Designing a minibinder against Aureispira glutathione peroxidase

The surface this binder covers on Aureispira glutathione peroxidase is a helix rich in polar side chains, together with nearby loops and the end of the target chain. The binder is a helical protein of 74 residues. All structures and binding outcomes here come from computation, and none has been measured.

Target sequence: MSTTSPKSIHTFQIDGLTGGQINFSDYAGKKILLVNVASQCGLTAQYAQLEEMYRNFSDNFVIIACPANNFGAQEPGSNQEIEQFCSTTYQISFPMTTKISVKGNDMHSLYHFVTQKTLNGLQDSDVSWNFQKYIFDEAGYLTHVFAPTVEPADERILAALDIQL

Starting binder sequence: MRARRAYNWAGVPRSKSFFKLFVAVVRYAGRLRRSGGRGDEEEARRILEAARRFSPEQRAVARFAFEDQLAQRL

This is the structural model for those sequences.
């Protein structure tokens, strides 16, 4: 059984969309923006903002996007179909995971961590819809939670990532 | 789903000044969407004037982002 002590996201690993494994410890020294995503959502336009931010500022942070079908069944495709959509429509260059669950009894352990204060040290939350954002500092500790409707390029998110316009 | 032009960022120069334009464009689109199409004409004019110093390819990226953002639904 897991301990209840606060954890860094750096202790986690997760399967990558195109194969291999994403090891969060590889991003030590950078902030992390973790976001659950879907290709058939009214908020899918947020991908363009995420990619533009990443392309401009990836020296200082990384985006990890987790496809999830939990909300409105808006990510029904296979991992291969998801990769094809992201590469052809938005030319996404940041890391993406395989499709996972971010809510409910089958929630991935990464999302157990980000949603429970006893594990993450900051706050309890529920993922409320597609495109909810979690920001971690350079040591991998949770510092911010942003609702789905807060745009990636919102002033609050840019400030949390230390991005000056 | 409507046919959508691909986001074509390949080969488009990136710079802090272009990122500022991109952000201004997507924020304006969001306000326009929330207002039911009533935009601030002076803000629109400032954005268009600022865009003039960027390449046609850069402006196309900004236009894609504008249209994509304006079509966003919750």
């Amino acid at each position: 059984m897991s301990t209840t002590s606060p954890k860094s996201i750096h202790t986690f690993q997760i399967d990558g969309l195109t194969g291999g494994q994403i090891n969060f410890s590889d991003y030590a020294g950078k902030k992390i923006l973790l976001v659950n995503v879907a290709s058939q959502c009214g908020l899918t336009a947020q991908y363009a903002q995420l990619e533009e931010m990443y392309r401009n500022f990836s020296d200082n942070f990384v985006i990890i996007a987790c496809p999830a079908n939990n909300f409105g069944a808006q990510e029904p495709g296979s991992n291969q179909e998801i990769e094809q959509f992201c590469s052809t429509t938005y030319q996404i260059s940041f890391p993406m995971t395989t499709k996972i669950s971010v809510k409910g009894n089958d929630m991935h352990s990464l999302y157990h961590f980000v949603t429970q204060k006893t594990l993450n040290g900051l706050q309890d939350s529920d993922v409320s819809w597609n495109f909810q954002k979690y920001i971690f500092d350079e040591a991998g500790y949770l510092t911010h939670v942003f609702a789905p409707t807060v745009e990636p390029a919102d002033e609050r998110i840019l400030a949390a990532l230390d991005i000056q316009l | 789903m409507r046919a959508r032009r691909a986001y074509n960022w390949a080969g488009v120069p990136r710079s802090k000044s272009f990122f500022k334009l991109f952000v201004a464009v997507v924020r304006y689109a969001g306000r326009l969407r929330r207002s039911g199409g009533r935009g601030d004409e002076e803000e629109a004019r400032r954005i268009l004037e600022a865009a003039r110093r960027f390449s046609p390819e850069q402006r196309a990226v900004a236009r894609f982002a504008f249209e994509d953002q304006l079509a966003q639904r919750l």

Each mutant is compared with the parent sequence, the best design up to that point. Substitutions are always in the binder, and the residues they touch are always the target's.

Problem: F18, in the binder's first helix, only grazes target E52. What does F18W do?

Solution: The mutant is predicted to bind worse and is dropped. It has no reliable pose, so the cause is unclear.

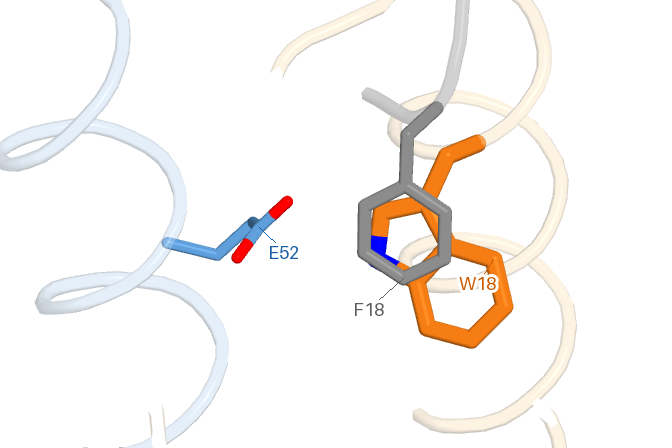
F18W beside target E52, with the old side chain gray, the new one orange and target residues blue. These views use one predicted model apiece and draw its polar contacts as dashes; a bond that most other predictions lack is treated as absent in the text.

Problem: F22, in the same helix, rests against target A48, Q49 and E52. How does F22Y fare?

Solution: The modelled interaction gets much weaker, and the parent stays. No dependable pose emerges. The added hydroxyl may be hard to accommodate in this version of the interface.

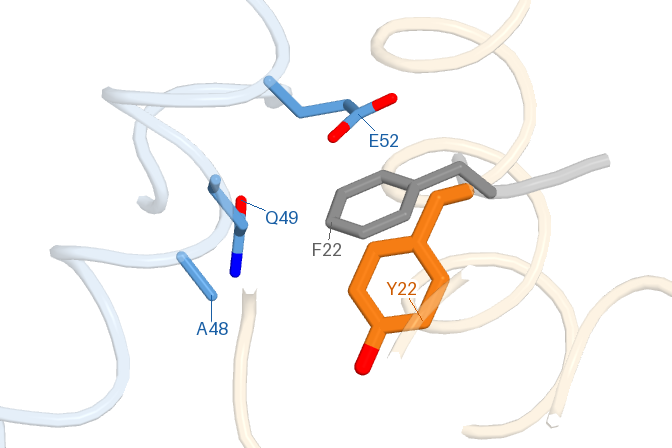
F22Y, overlaid on the parent's pose, with target A48, Q49 and E52.

Problem: Next along that helix, V23 touches L165, the target's last residue. What follows from V23W?

Solution: This mutant is far less likely to bind, by the model, and is discarded. Its placement is uncertain, but tryptophan is plausibly too bulky for a space that suits valine.

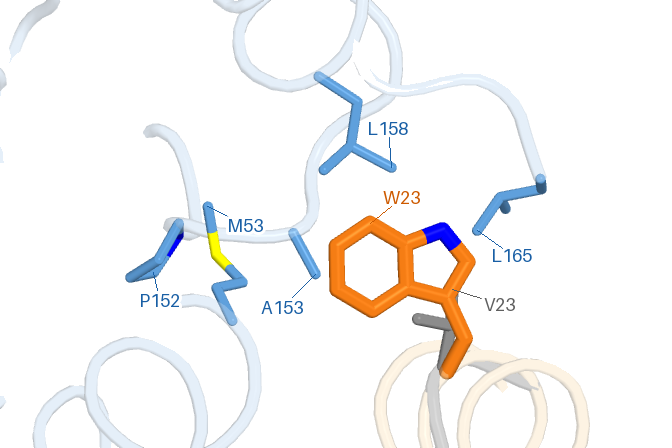
V23W, overlaid on the parent's pose, with target M53, A153, L158 and L165.

Problem: A10, in the binder's opening loop, hydrogen-bonds through its backbone to target Q91. F64, in the third helix, lies against target Y90. What about A10I with F64W?

Solution: Predicted binding is about unchanged, so neither is kept. I10 only brushes Q91, while W64 still meets Y90. Both may be tolerated, or their effects may cancel.

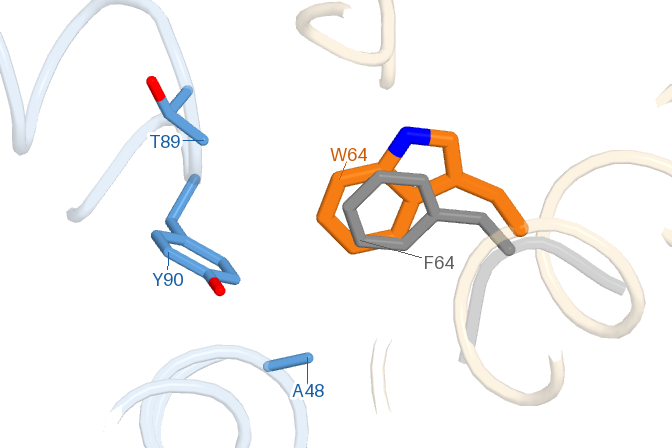
F64W with target A48, T89 and Y90.

Problem: F19, in the first helix, nestles among target E52, M53, N56, F57 and L165. What does F19Y change?

Solution: The mutant is predicted to bind better and becomes the parent sequence. Y19 keeps the same neighbors, and binder K16 now touches target N56 and makes a backbone hydrogen bond to it. A ring with a polar tip may suit this partly polar hollow.

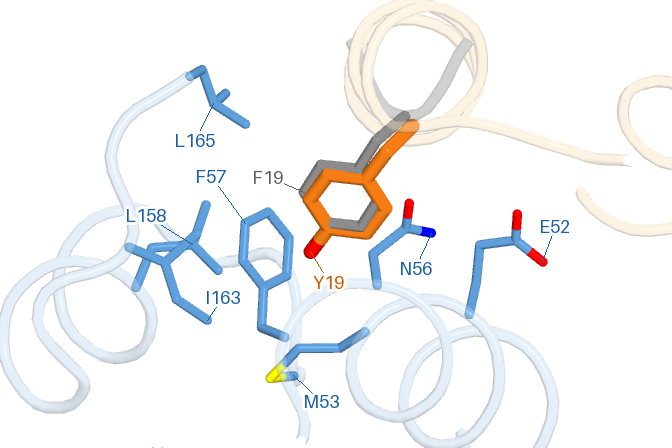
F19Y among target E52, M53, N56, F57 and L165.

Problem: Loop residue R14 forms a salt bridge with target E52 but sits near the like charge of R55. R73, in the binder's tail, pairs backbones with target G42. How do R14H and R73E fare together?

Solution: The pair is inferior by the score and is set aside. H14 hydrogen-bonds to E52 and R55, and E73 keeps the backbone bond. The salt bridge and binder K16's contacts with N56 disappear, perhaps costing more than the relief from repulsion repays.

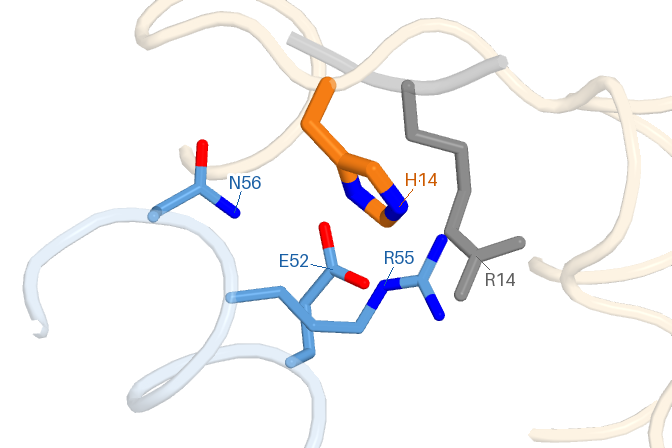
R14H with target E52, R55 and N56.

Problem: W9, in the opening loop, leans on target A48 and makes a backbone hydrogen bond to Q91. What comes of W9F?

Solution: The substitution is predicted to stabilize the complex and is carried forward. F9 keeps the Q91 bond but leaves A48. Binder Y7 now reaches target A48, hydrogen-bonds to E52 and pairs backbones with T89, so the smaller ring probably lets the loop resettle.

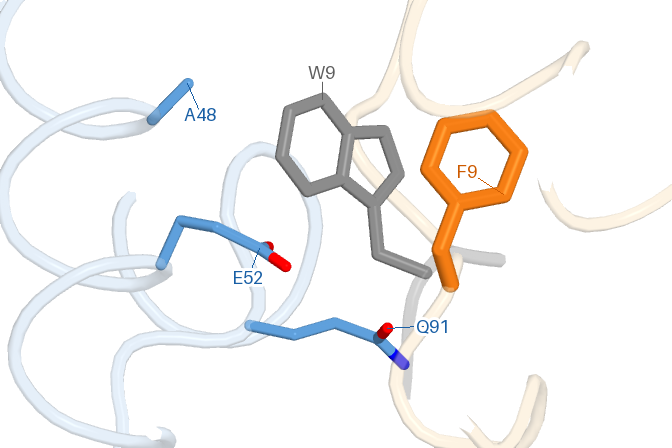
W9F with target A48, E52 and Q91.

Problem: In the third helix, D68 touches target A45 and hydrogen-bonds to Y90, while Q69 hydrogen-bonds to Q49 and E151. What happens with D68E and Q69T?

Solution: The modelled interaction gets stronger, and both join the parent. E68 keeps the same partners, T69 bonds only to Q49, and binder R27 loses its salt bridge to target E155. The contacts do not explain the gain.

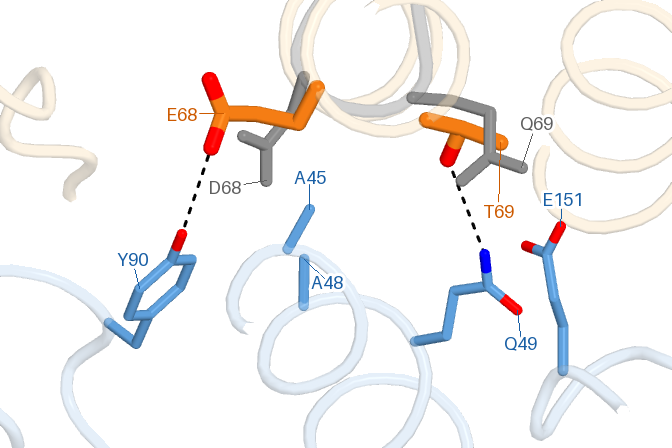
D68E and Q69T with target A45, Q49, Y90 and E151.

Problem: F9 has its backbone bond to target Q91, Y19 occupies the hollow by M53 and F57, and L21, in the first helix, has no lasting target contact. What do F9Y, Y19W and L21F do together?

Solution: The mutant is superior by the score, and all three are retained. Y9 lies against target E51, R55 and Q91 and hydrogen-bonds to E52, including its backbone. W19 leaves E52, extends to L158 and I163, and bonds to the backbone of Q164. F21 still has no lasting contact. Fuller burial and new hydrogen bonds are likely contributors, though no single substitution can be credited.

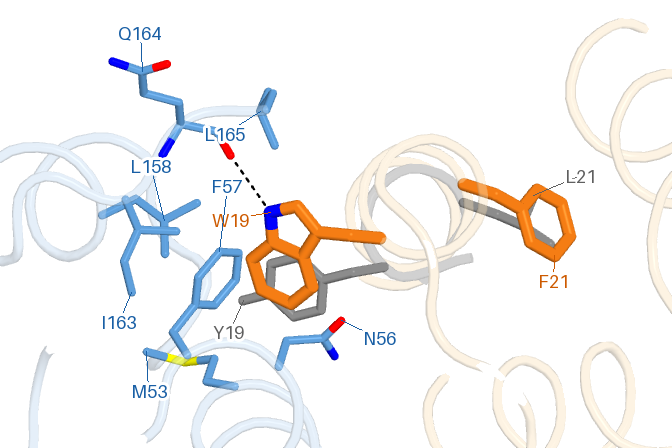
Y19W and L21F with target M53, F57, L158, I163 and Q164.

Problem: In the opening loop, R5 pairs backbones with target T89 and S15 skims N56. F22 now rests on Q49 and E52. How does the combination R5Y, S15E and F22Y fare?

Solution: It is predicted to bind far worse and is dropped. Y5 only grazes T88 and T89, E15 has no steady partner, and Y22 hydrogen-bonds to the backbone of A48. Binder Y9 also loses its bonds to target E52, suggesting a disturbed loop.

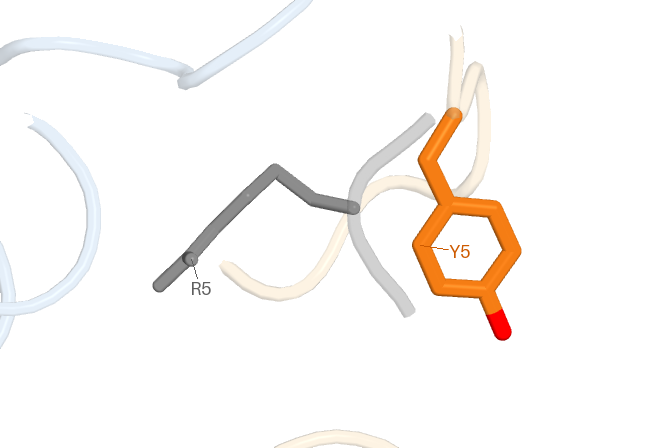
R5Y, with the parent overlaid on the mutant's pose and no target residue near enough to draw.

Problem: Y9 hydrogen-bonds to target E52. R27, in the first helix, touches E155 and bonds to the backbone of A153, while R73 pairs backbones with G42 and L43. What about Y9H, R27M and R73S?

Solution: The modelled interaction weakens, so the parent stands. H9 bonds to the backbones of Y90 and Q91 instead of E52. M27 touches E151, A153 and D154 without a hydrogen bond, and S73 pairs only with G42. Any of these changes could be responsible.

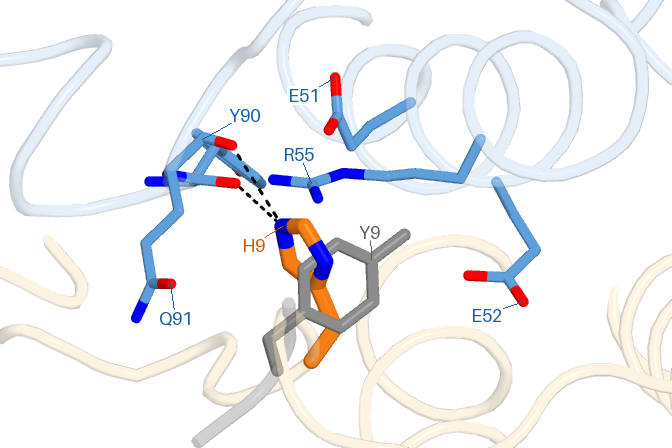
Y9H with target E51, E52, R55, Y90 and Q91.

Problem: F22 lies against target Q49 and E52. What is the effect of F22R?

Solution: It is predicted to destabilize the complex greatly and is rejected. No trustworthy pose results. Despite the nearby glutamate, a flexible, charged side chain probably cannot replace the ring's packing.

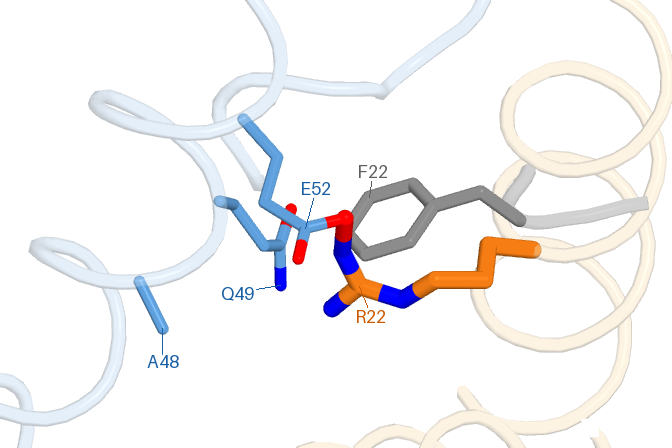
F22R with target A48, Q49 and E52.

Problem: V26, in the first helix, touches target Q49. Q72, in the tail, contacts L43 and hydrogen-bonds to Q46. What follows from V26T with Q72A?

Solution: The mutant is less likely to bind, by the model, and is not kept. T26 gains a hydrogen bond to Q49, but A72 merely brushes G42. The binder shifts, and its Y9 loses the bonds to target E52. The new bond apparently does not offset these losses.

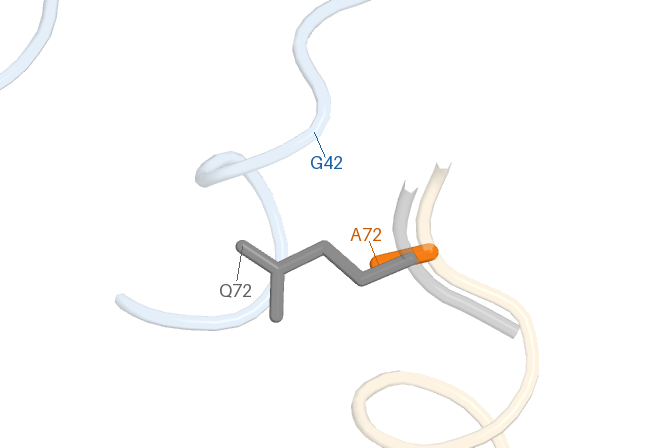
Q72A near target G42, with the parent overlaid on the mutant's pose.

Problem: With F22 still against target Q49 and E52, what does F22Y alone do in the present parent?

Solution: The prediction barely moves, and F22 stays. Y22 touches E52 and hydrogen-bonds to the backbone of A48, but leaves Q49. The same substitution was very costly in the starting design, so its effect seems to depend on the surrounding residues. It also suggests that R5Y or S15E had a part in the earlier triple mutant's decline.

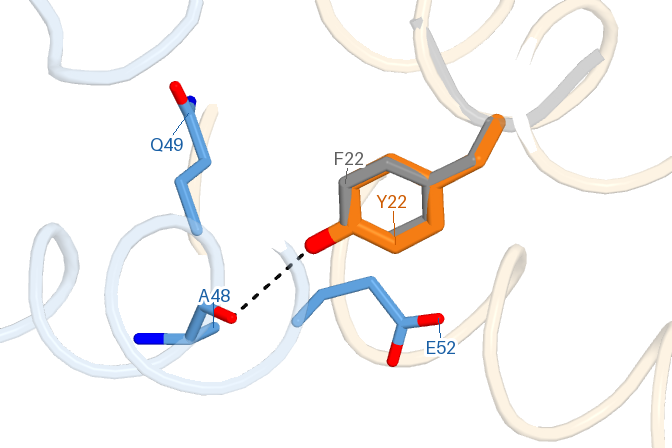
F22Y with target A48, Q49 and E52.

Problem: E68 touches target A45, A48 and Y90 and hydrogen-bonds to Y90, while T69 bonds to Q49. How do E68Y and T69N fare?

Solution: The pair is predicted to bind worse and is discarded. Y68 still touches A45 and Y90 but makes no hydrogen bond, and N69 bonds to E151 instead of Q49. Binder L74 also leaves target L43. The bonds to Y90 and Q49 may help seat this helix.

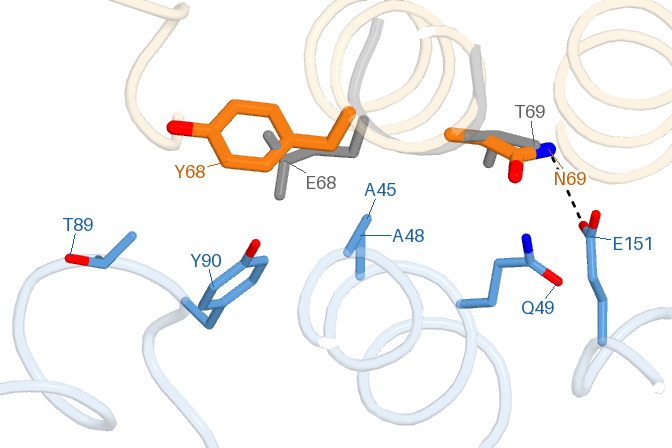
E68Y and T69N with target A45, Q49, Y90 and E151.

Problem: F64 sits against target A48 and Y90. What does F64Y do?

Solution: The modelled interaction becomes far weaker, and F64 is retained. Y64 touches only Y90, and binder E68 no longer packs against A48 or Y90. Since tryptophan appeared tolerable in an earlier background, the trouble may be the hydroxyl more than the size.

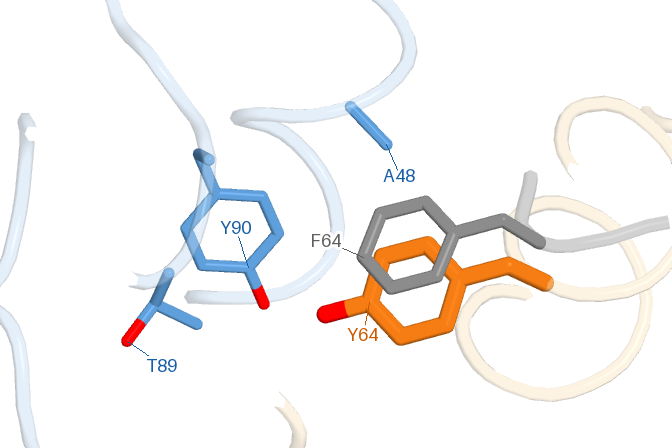
F64Y with target A48, T89 and Y90.

Problem: Y9 hydrogen-bonds to target E52, R14 forms a salt bridge with it, and R27 bonds to the backbone of A153. What comes of Y9F, R14I and R27Y?

Solution: The mutant is far inferior by the score and is dropped. It has no reliable pose. Removing those polar interactions at once is a plausible cause, but the individual effects cannot be separated.

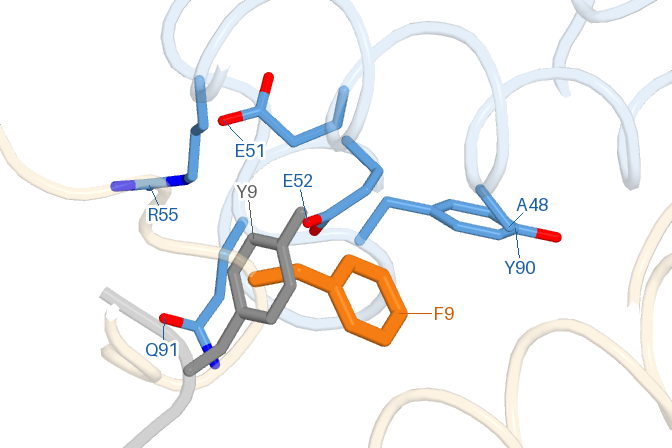
Y9F, overlaid on the parent's pose, with target E51, E52, R55 and Q91.

The best design overall carries W9Y, F19W, L21F, D68E and Q69T relative to the start. It is predicted to bind far better than the starting binder, with a confidently modelled interface.

Final binder sequence: MRARRAYNYAGVPRSKSFWKFFVAVVRYAGRLRRSGGRGDEEEARRILEAARRFSPEQRAVARFAFEETLAQRL

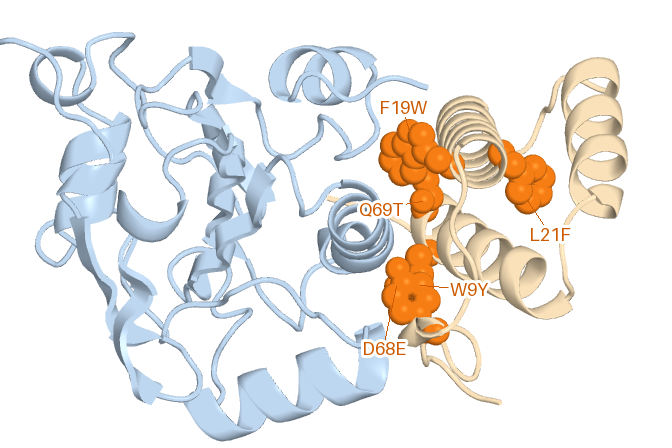
The final complex, with the target pale blue, the binder pale orange and side chains that differ from the start as orange spheres.

Against this target, the predictions favor a large aromatic residue at binder position 19, with tryptophan filling the hollow lined by target M53, F57, L158, I163 and L165. Nearby, they favor phenylalanine at binder position 22, against target Q49 and E52, and at 64, against A48 and Y90. Compact valine suits position 23.

Around these, the favored designs keep polar partners: binder Y9 and R14 for target E52, R27 for the A153 backbone, E68 for Y90, T69 for Q49 and Q72 for Q46. These were tested in combinations, so their individual worth is less certain.

The predictions argue against tryptophan at binder positions 18 and 23, arginine at 22, tyrosine at 64, and stripping several polar contacts at once. Tyrosine at 22 is at best neutral, despite the hydrogen bond it can add.